# Mutating a minibinder against a Phenylobacterium Htaa domain

The target is an Htaa domain-containing protein from Phenylobacterium, and the sequence used here may be a single domain of it.

Target sequence: MSQDRVQATSLSWGVKQSFRNYVEATGGVTQASDGAARDADGGFTFTALAGGDLRLGADGKLQGTGKFQGELRFEAHGGMLSVCLVDPAVEVDADGAALTVADSPARTRRLEIARLDLSAMTPGEAGEMIIPTALSMDGVQLLGDHYPPRTPLDPVRLVLG

Starting minibinder, 81 residues: RRRRFRRGRLGRGMSRRELEEELAEVIRFLREEAGESFPGSRRFVARFRRFVRREGDSPEVYLRLFLDFLDLLEFFLAANQ

The site on the target combines a helical patch (Ser18, Phe19, Tyr22), a loop running into a strand (His77, Gly78, Gly79, Met80, Leu81), and Gln141 with the loop from Gly144 to Pro149. At the start, binder helix 2 lies against target Met80 and Asp145, while helix 3 spans target Met80, His77, Tyr22, His146 and Tyr147.

All structures and binding changes below come from a computational model that evaluates predicted interfaces; none is measured. Each trial mutates the best design so far, called the template, and is compared with it.

## Trial 1: F48Y/L72V

F48Y/L72V is predicted to destabilize the complex severely, so the starting design remains the template. In that design, binder Phe48 rests on target Met80, and binder Leu72 sits among target Tyr22, His77 and Leu81. The variant cannot be placed reliably, leaving its contacts unknown. A buried hydroxyl at 48 or a shorter, less helix-friendly side chain at 72 could each disturb this packing.

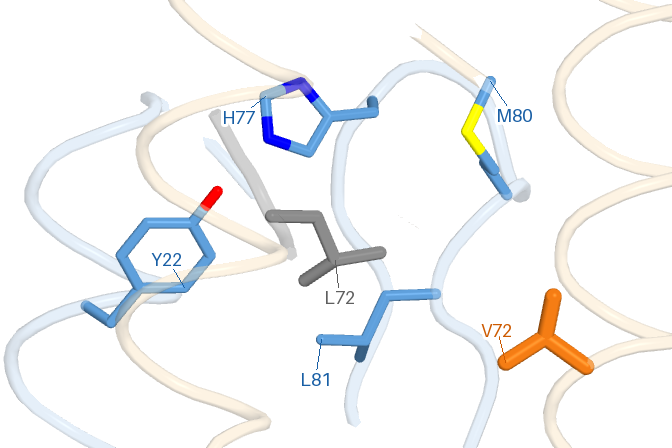
L72V laid onto the template's pose, with the old side chain in gray, the new one in orange, and target Tyr22, His77, Met80 and Leu81 in blue. Dashes in these pictures mark polar contacts in a single prediction; some don't hold up in repeat predictions, and the text doesn't count them.

## Trial 2: R1W/N80Y

With R1W/N80Y, predicted binding is essentially unchanged, and neither mutation is kept. Binder position 1, in a loop, has no lasting contact as arginine or tryptophan. At the end of helix 3, Tyr80 leans on target Pro148 as Asn80 does in the template, so the ring finds no new partner. Target Met80 trades a contact with binder Phe69 for one with Asp68.

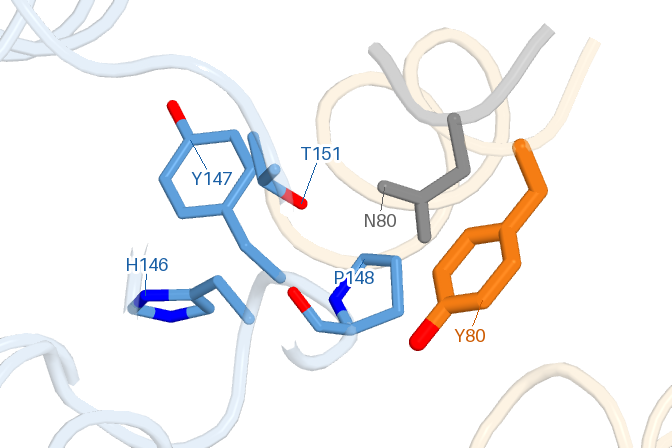
N80Y beside target His146, Tyr147, Pro148 and Thr151.

## Trial 3: R1T/G40S

R1T/G40S is predicted to strengthen binding and becomes the template. Binder Gly40, in the loop before helix 2, only grazes target Asp145, whereas Ser40 packs against it. Binder Asp68 also gains a hydrogen bond to target His77. Position 1 still makes no steady contact. A small polar side chain suits the neighbourhood of a carboxylate, making G40S a plausible contributor, though the two mutations are not separated.

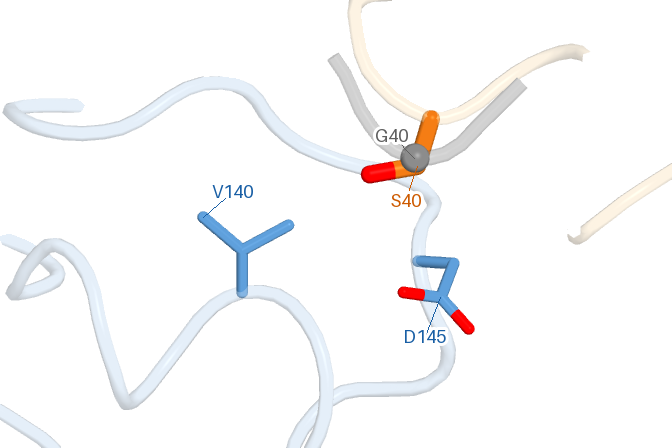
G40S with target Val140 and Asp145.

## Trial 4: T1R/M14Q

T1R/M14Q is predicted to impair binding greatly and is dropped. Both binder positions lie in loops and lack steady target contacts before and after. Elsewhere, binder Leu72 loses its backbone hydrogen bond to target Tyr22, and binder Phe75 leaves target Ser18. The contacts do not explain how these mutations cause so large a change.

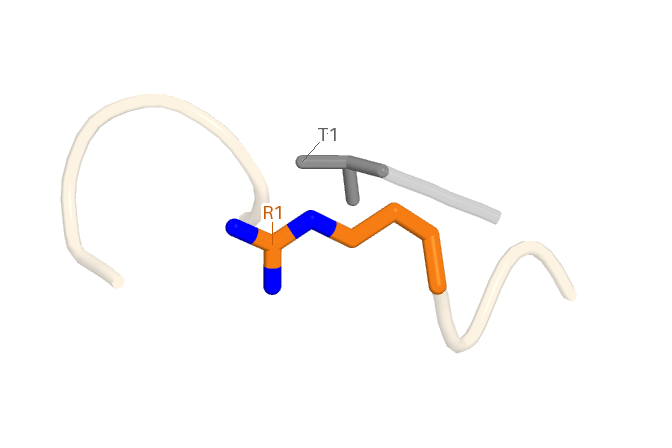
T1R, with no target residue near enough to be drawn.

## Trial 5: E33N/N80H

The E33N/N80H pair is predicted to leave binding about the same, so the template stands. Binder position 33, in helix 1, stays off the interface. Binder His80 keeps the packing on target Tyr147 and Pro148 but lacks the asparagine's hydrogen bond to the His146 backbone. Binder Phe75 and Ala79 gain contacts while Phe38, Pro39 and Leu72 lose some, and these shifts may cancel.

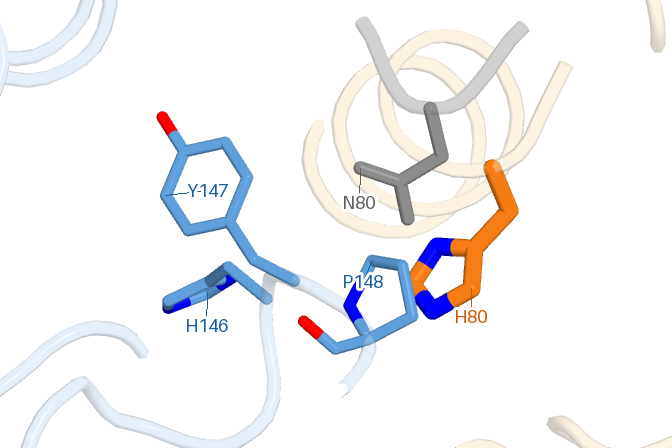
N80H next to target His146, Tyr147 and Pro148.

## Trial 6: E55Q/F76Q

E55Q/F76Q is predicted to weaken binding sharply and is not kept. Binder Phe76, in helix 3, nests among target Phe19, Leu81, His146 and Tyr147. Gln76 reaches only His146, although it hydrogen-bonds to both its backbone and side chain. These bonds probably cannot repay the loss of a ring in a largely aromatic pocket. Binder position 55, in helix 2, has no steady contact in either form.

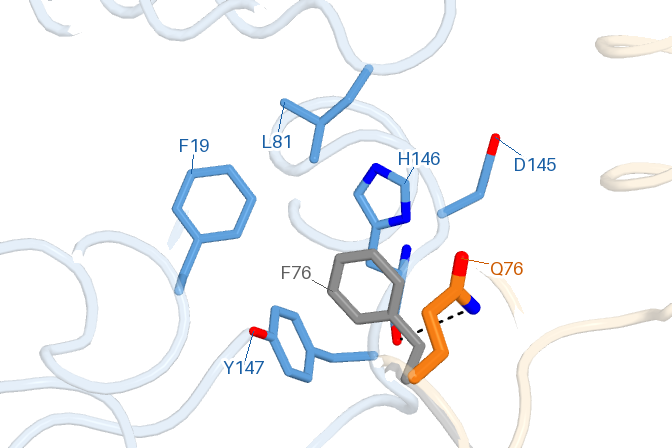
F76Q among target Phe19, Leu81, Asp145, His146 and Tyr147.

## Trial 7: L65F/F76V

Combining L65F with F76V is predicted to destabilize the complex greatly, and the template is retained. There, binder Leu65 touches target Met80 and binder Phe76 fills the aromatic pocket. No trustworthy pose emerges for the variant. Valine may be too short to span the pocket, and phenylalanine at 65 may crowd Met80, but both readings are inferences.

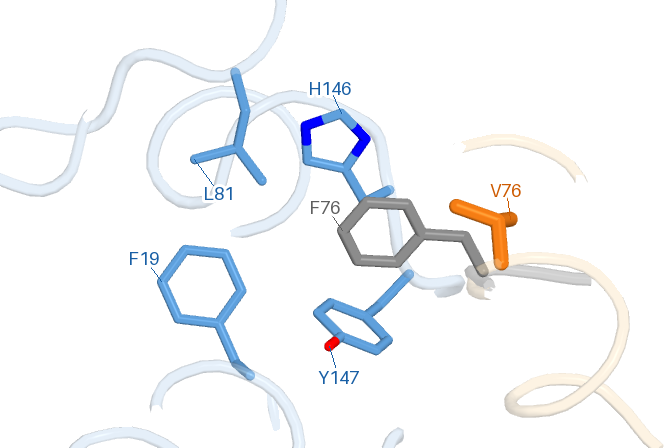
F76V with target Phe19, Leu81, His146 and Tyr147.

## Trial 8: F44L/E55Q

F44L/E55Q is predicted to improve binding substantially, and both mutations enter the template. In helix 2, binder Leu44 contacts target His146 just as Phe44 does, and position 55 remains off the interface. The new contacts come from binder Arg47, which hydrogen-bonds to the target Gln141 backbone and packs against Gly144. The smaller leucine may let the helix settle against this loop. Removing a negative charge at 55 could also matter, so neither mutation takes sole credit.

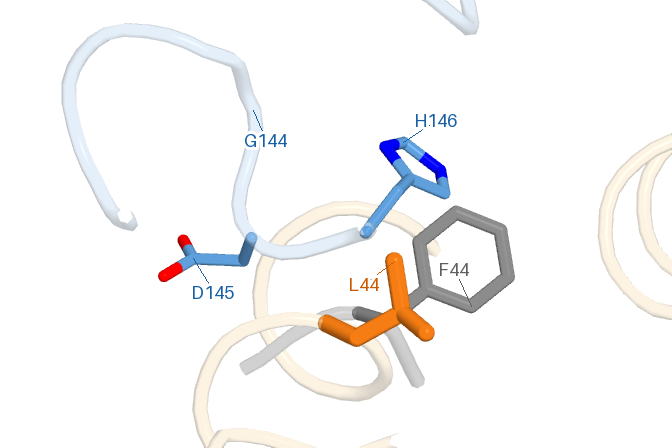
F44L near target Gly144, Asp145 and His146.

## Trial 9: F51R/F76M

F51R/F76M is predicted to impair binding severely and is discarded. Binder Phe51, in helix 2, covers target Gly78, Gly79 and Met80. Arg51 shifts toward target His77 and hydrogen-bonds to its backbone, but brings a charge onto a mostly nonpolar patch. Binder Met76 holds only target His146, giving up Phe19 and Tyr147. Either change in packing could account for the loss.

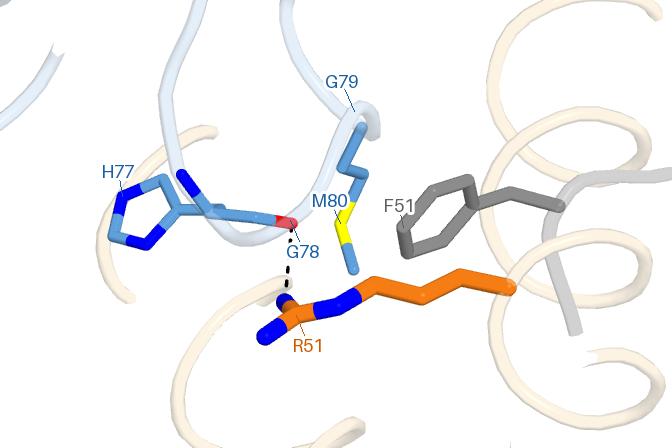
F51R against target His77, Gly78, Gly79 and Met80.

## Trial 10: F38Q/S40K

The loop mutations F38Q/S40K are predicted to weaken binding markedly, leaving the template as it is. Binder Phe38 just brushes target His146, and Gln38 has no steady contact. Binder Lys40 still touches target Asp145 but forms no salt bridge despite the opposite charge. Binder Pro39 loses target Pro148, and binder Arg47 loses its bond to target Gln141. The long lysine may displace the binder loop.

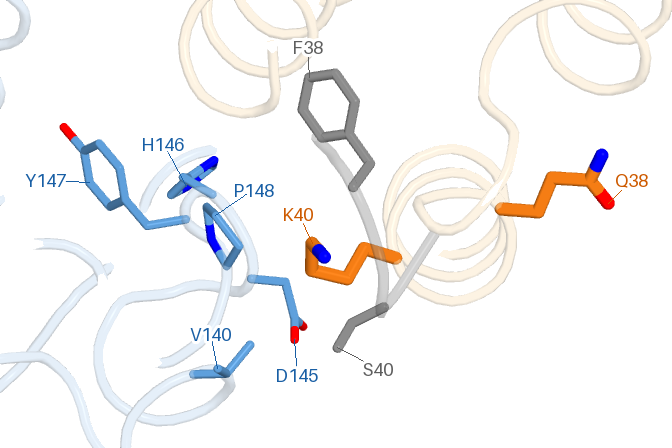
S40K and F38Q with target Val140, Asp145, His146, Tyr147 and Pro148.

## Trial 11: L65Y/D68N

L65Y/D68N is predicted to destabilize the complex considerably and is set aside. Binder Tyr65 keeps the leucine's contact with target Met80. Binder Asp68 touches both target His77 and Met80, but Asn68 retains only His77. Further along helix 3, Asp71 stops packing against His77 and Leu72 against Met80. Extra bulk at 65 or the lost charge at 68 may loosen this stretch of the interface.

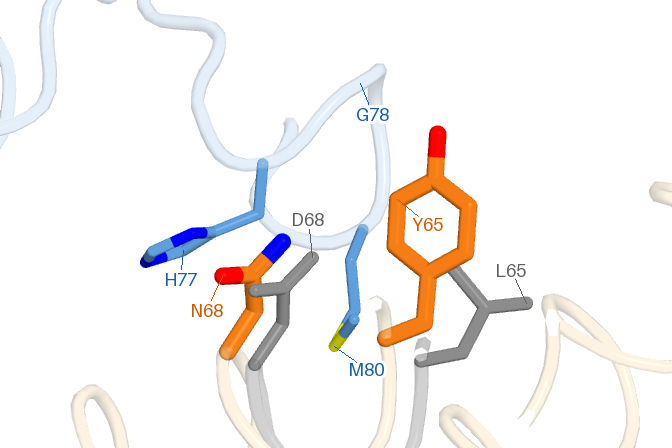
D68N and L65Y beside target His77, Gly78 and Met80.

## Trial 12: R43W/L72Q

R43W/L72Q is predicted to weaken binding drastically, so the template holds. Binder Arg43, in helix 2, forms a salt bridge with target Asp145, and binder Leu72 is surrounded by target Tyr22, His77, Met80 and Leu81. The variant's placement is too uncertain to show new contacts. Tryptophan cannot supply the ion pair, and glutamine would put an amide in a hydrophobic spot, so both are likely liabilities.

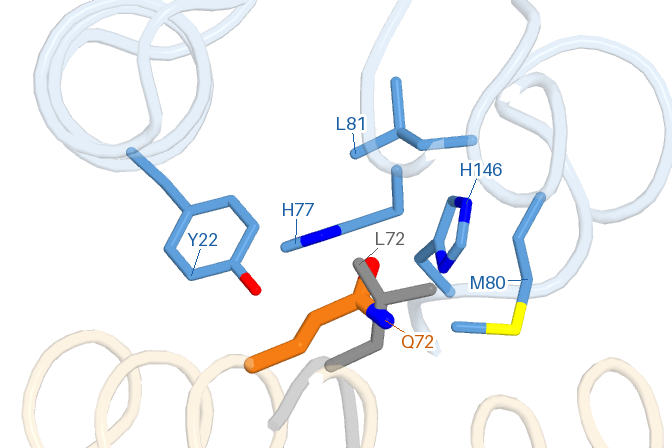
L72Q with target Tyr22, His77, Met80, Leu81 and His146.

## Trial 13: D71Y/F76M

Together, D71Y and F76M are predicted to impair binding heavily, and neither is kept. Binder Asp71 hydrogen-bonds to target Tyr22 and His77, while Tyr71 merely packs against them and Thr26. Binder Met76 again reaches only target His146. Binder Arg47 gains hydrogen bonds, but Pro39, Ser40 and Arg43 lose packing. The missing polar bonds at 71 and the underfilled pocket at 76 are both plausible causes.

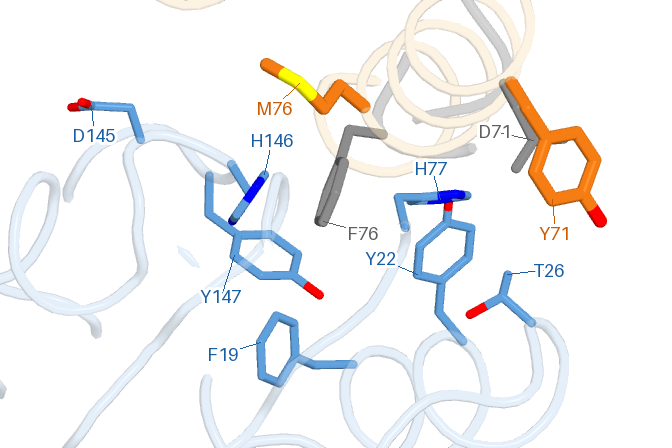
F76M and D71Y with target Phe19, Tyr22, Thr26, His77, His146 and Tyr147.

## Trial 14: F51Q/F69M

F51Q/F69M is predicted to destabilize the complex strongly and is dropped. Binder Gln51 hardly reaches the target Gly78, Gly79 and Met80 surface that Phe51 covers. In helix 3, binder Met69 preserves the phenylalanine's contact with Met80. Binder Arg47 moves from target Gln141 and Gly144 toward Met80. The result fits a need for nonpolar cover at 51, although F69M may contribute.

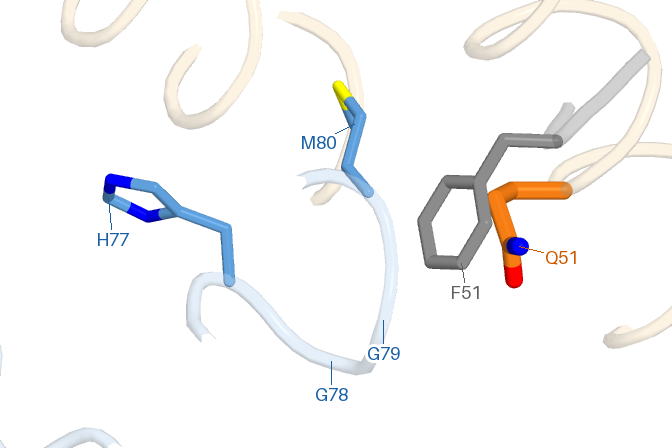
F51Q near target His77, Gly78, Gly79 and Met80.

## Trial 15: F38Q/R47K

F38Q/R47K is predicted to have little effect on binding, and the template is unchanged. Binder Lys47 keeps the arginine's salt bridge to target Asp145 and hydrogen-bonds to the backbone of target Gly144 instead of Gln141, suggesting that either cation serves. Binder Gln38 again lacks a steady contact. Its tolerance here points to S40K as the likelier problem in trial 10.

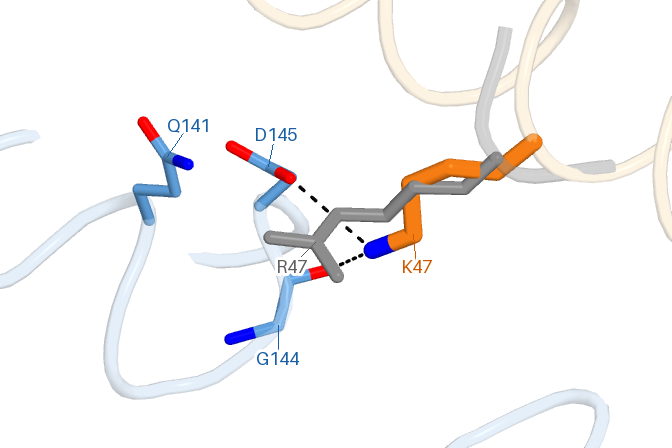
R47K with target Gln141, Gly144 and Asp145.

## Trial 16: L65Y/D68I

L65Y/D68I is predicted to weaken binding greatly and is not carried forward. The mutated binder positions keep their partners: Tyr65 touches target Met80, and Ile68 touches target His77 and Met80. However, binder Asp71 loses its hydrogen bonds to target Tyr22 and His77, and binder Leu44 leaves target His146. As in trial 11, neighbouring contacts suffer. Both trials add Tyr65 and remove Asp68, so either could be responsible.

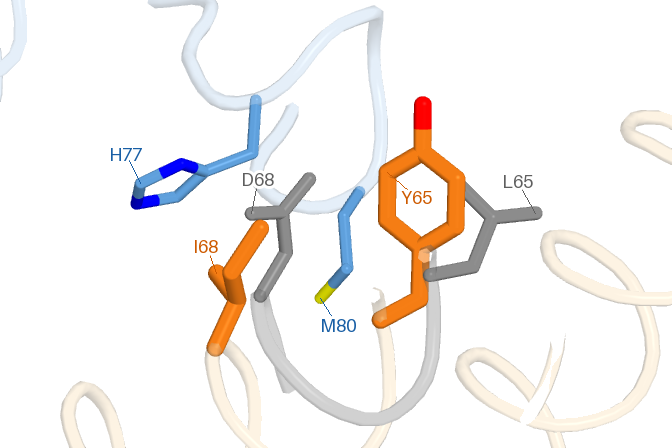
D68I and L65Y against target His77 and Met80.

## Trial 17: R47Y/F51V

R47Y/F51V is predicted to impair binding severely, and the template stays. Binder Arg47 normally engages target Gln141, Gly144 and Asp145, while binder Phe51 covers target Gly78, Gly79 and Met80. The variant has no dependable pose. Tyrosine cannot replace the salt bridge to Asp145, whereas valine at least remains nonpolar, but this pair alone cannot apportion the loss.

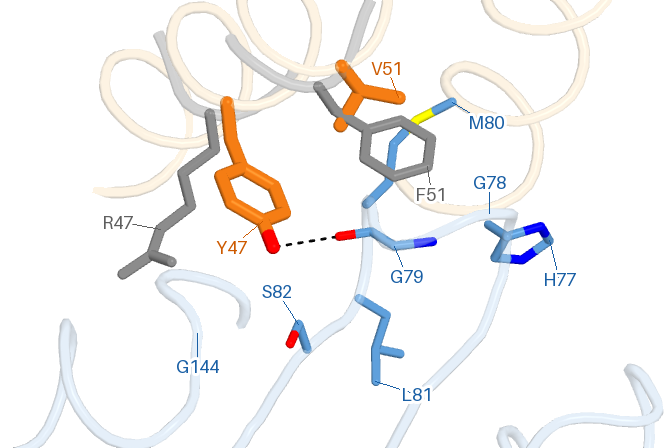
R47Y and F51V with target His77 through Ser82 and Gly144.

## Trial 18: I27V/F51V

I27V/F51V is predicted to stabilize the complex and becomes the template. Binder Val51 keeps the packing against target Gly78, Gly79 and Met80, and position 27, in helix 1, has no steady contact either way. Binder Arg43 gains target Gln141, binder Phe76 gains target Tyr22, and binder Leu44 shifts from target His146 to Asp145. Hydrogen bonds from binder Arg47 to target Gln141 and binder Asp71 to target His77 are lost.

The smaller side chains may let the helices repack, with neither mutation isolated as the cause. Valine is evidently tolerated at 51 here, which implicates R47Y in trial 17.

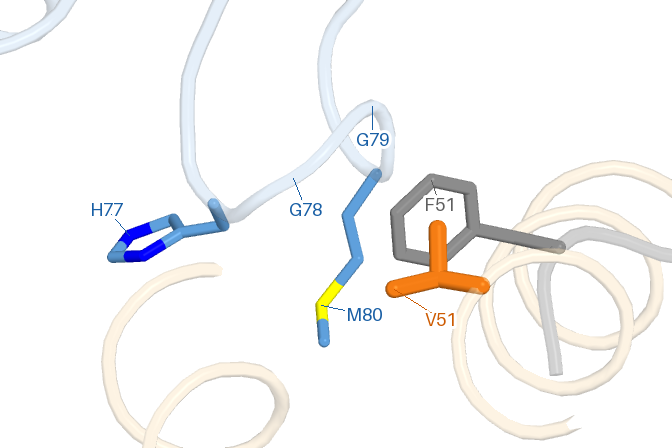
F51V beside target His77, Gly78, Gly79 and Met80.

## The best design

The design from trial 18 is the best overall. It carries R1T/I27V/G40S/F44L/F51V/E55Q and is predicted to bind far more strongly than the starting design, with a confidently modelled interface.

Final sequence: TRRRFRRGRLGRGMSRRELEEELAEVVRFLREEAGESFPSSRRLVARFRRVVRRQGDSPEVYLRLFLDFLDLLEFFLAANQ

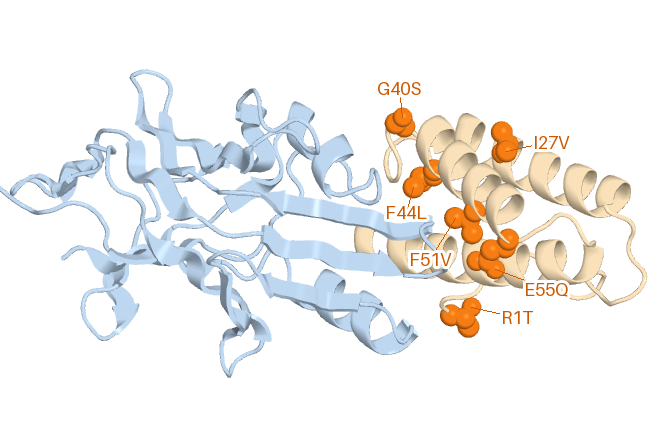
The whole final complex, with the target in pale blue, the binder in pale orange, and side chains that differ from the start as orange spheres.

## What this target wants from a binder

The predictions favor a hydrophobic centre with polar anchors on either side, although mutations are always paired here and each single-position preference is an inference. Binder Phe76 fills the pocket of target Phe19, Tyr22, Leu81, His146 and Tyr147, with binder Leu72 packed alongside. Every variant replacing either one fares much worse. Binder Phe48, Val51, Leu65 and Phe69 surround target Met80, and position 51 appears to need a nonpolar side chain but not a ring.

On one side, the predictions favor positive charges at binder positions 43 and 47 to pair with target Asp145, with lysine tolerated at 47. Nearby, a small serine at 40 and a leucine at 44 each accompany a predicted gain. On the other side, they favor keeping binder Asp68 against target His77 and binder Asp71 hydrogen-bonded to target Tyr22. Binder positions 38 and 80, at the rim, are more forgiving.

The binder changes to avoid, on these predictions, are polar residues at 51, 72 or 76, valine at 72 or 76, methionine at 76, aromatic residues at 65, lysine at 40, and loss of charge at 43, 47, 68 or 71. New hydrogen bonds do not appear to make up for lost hydrophobic packing at this site.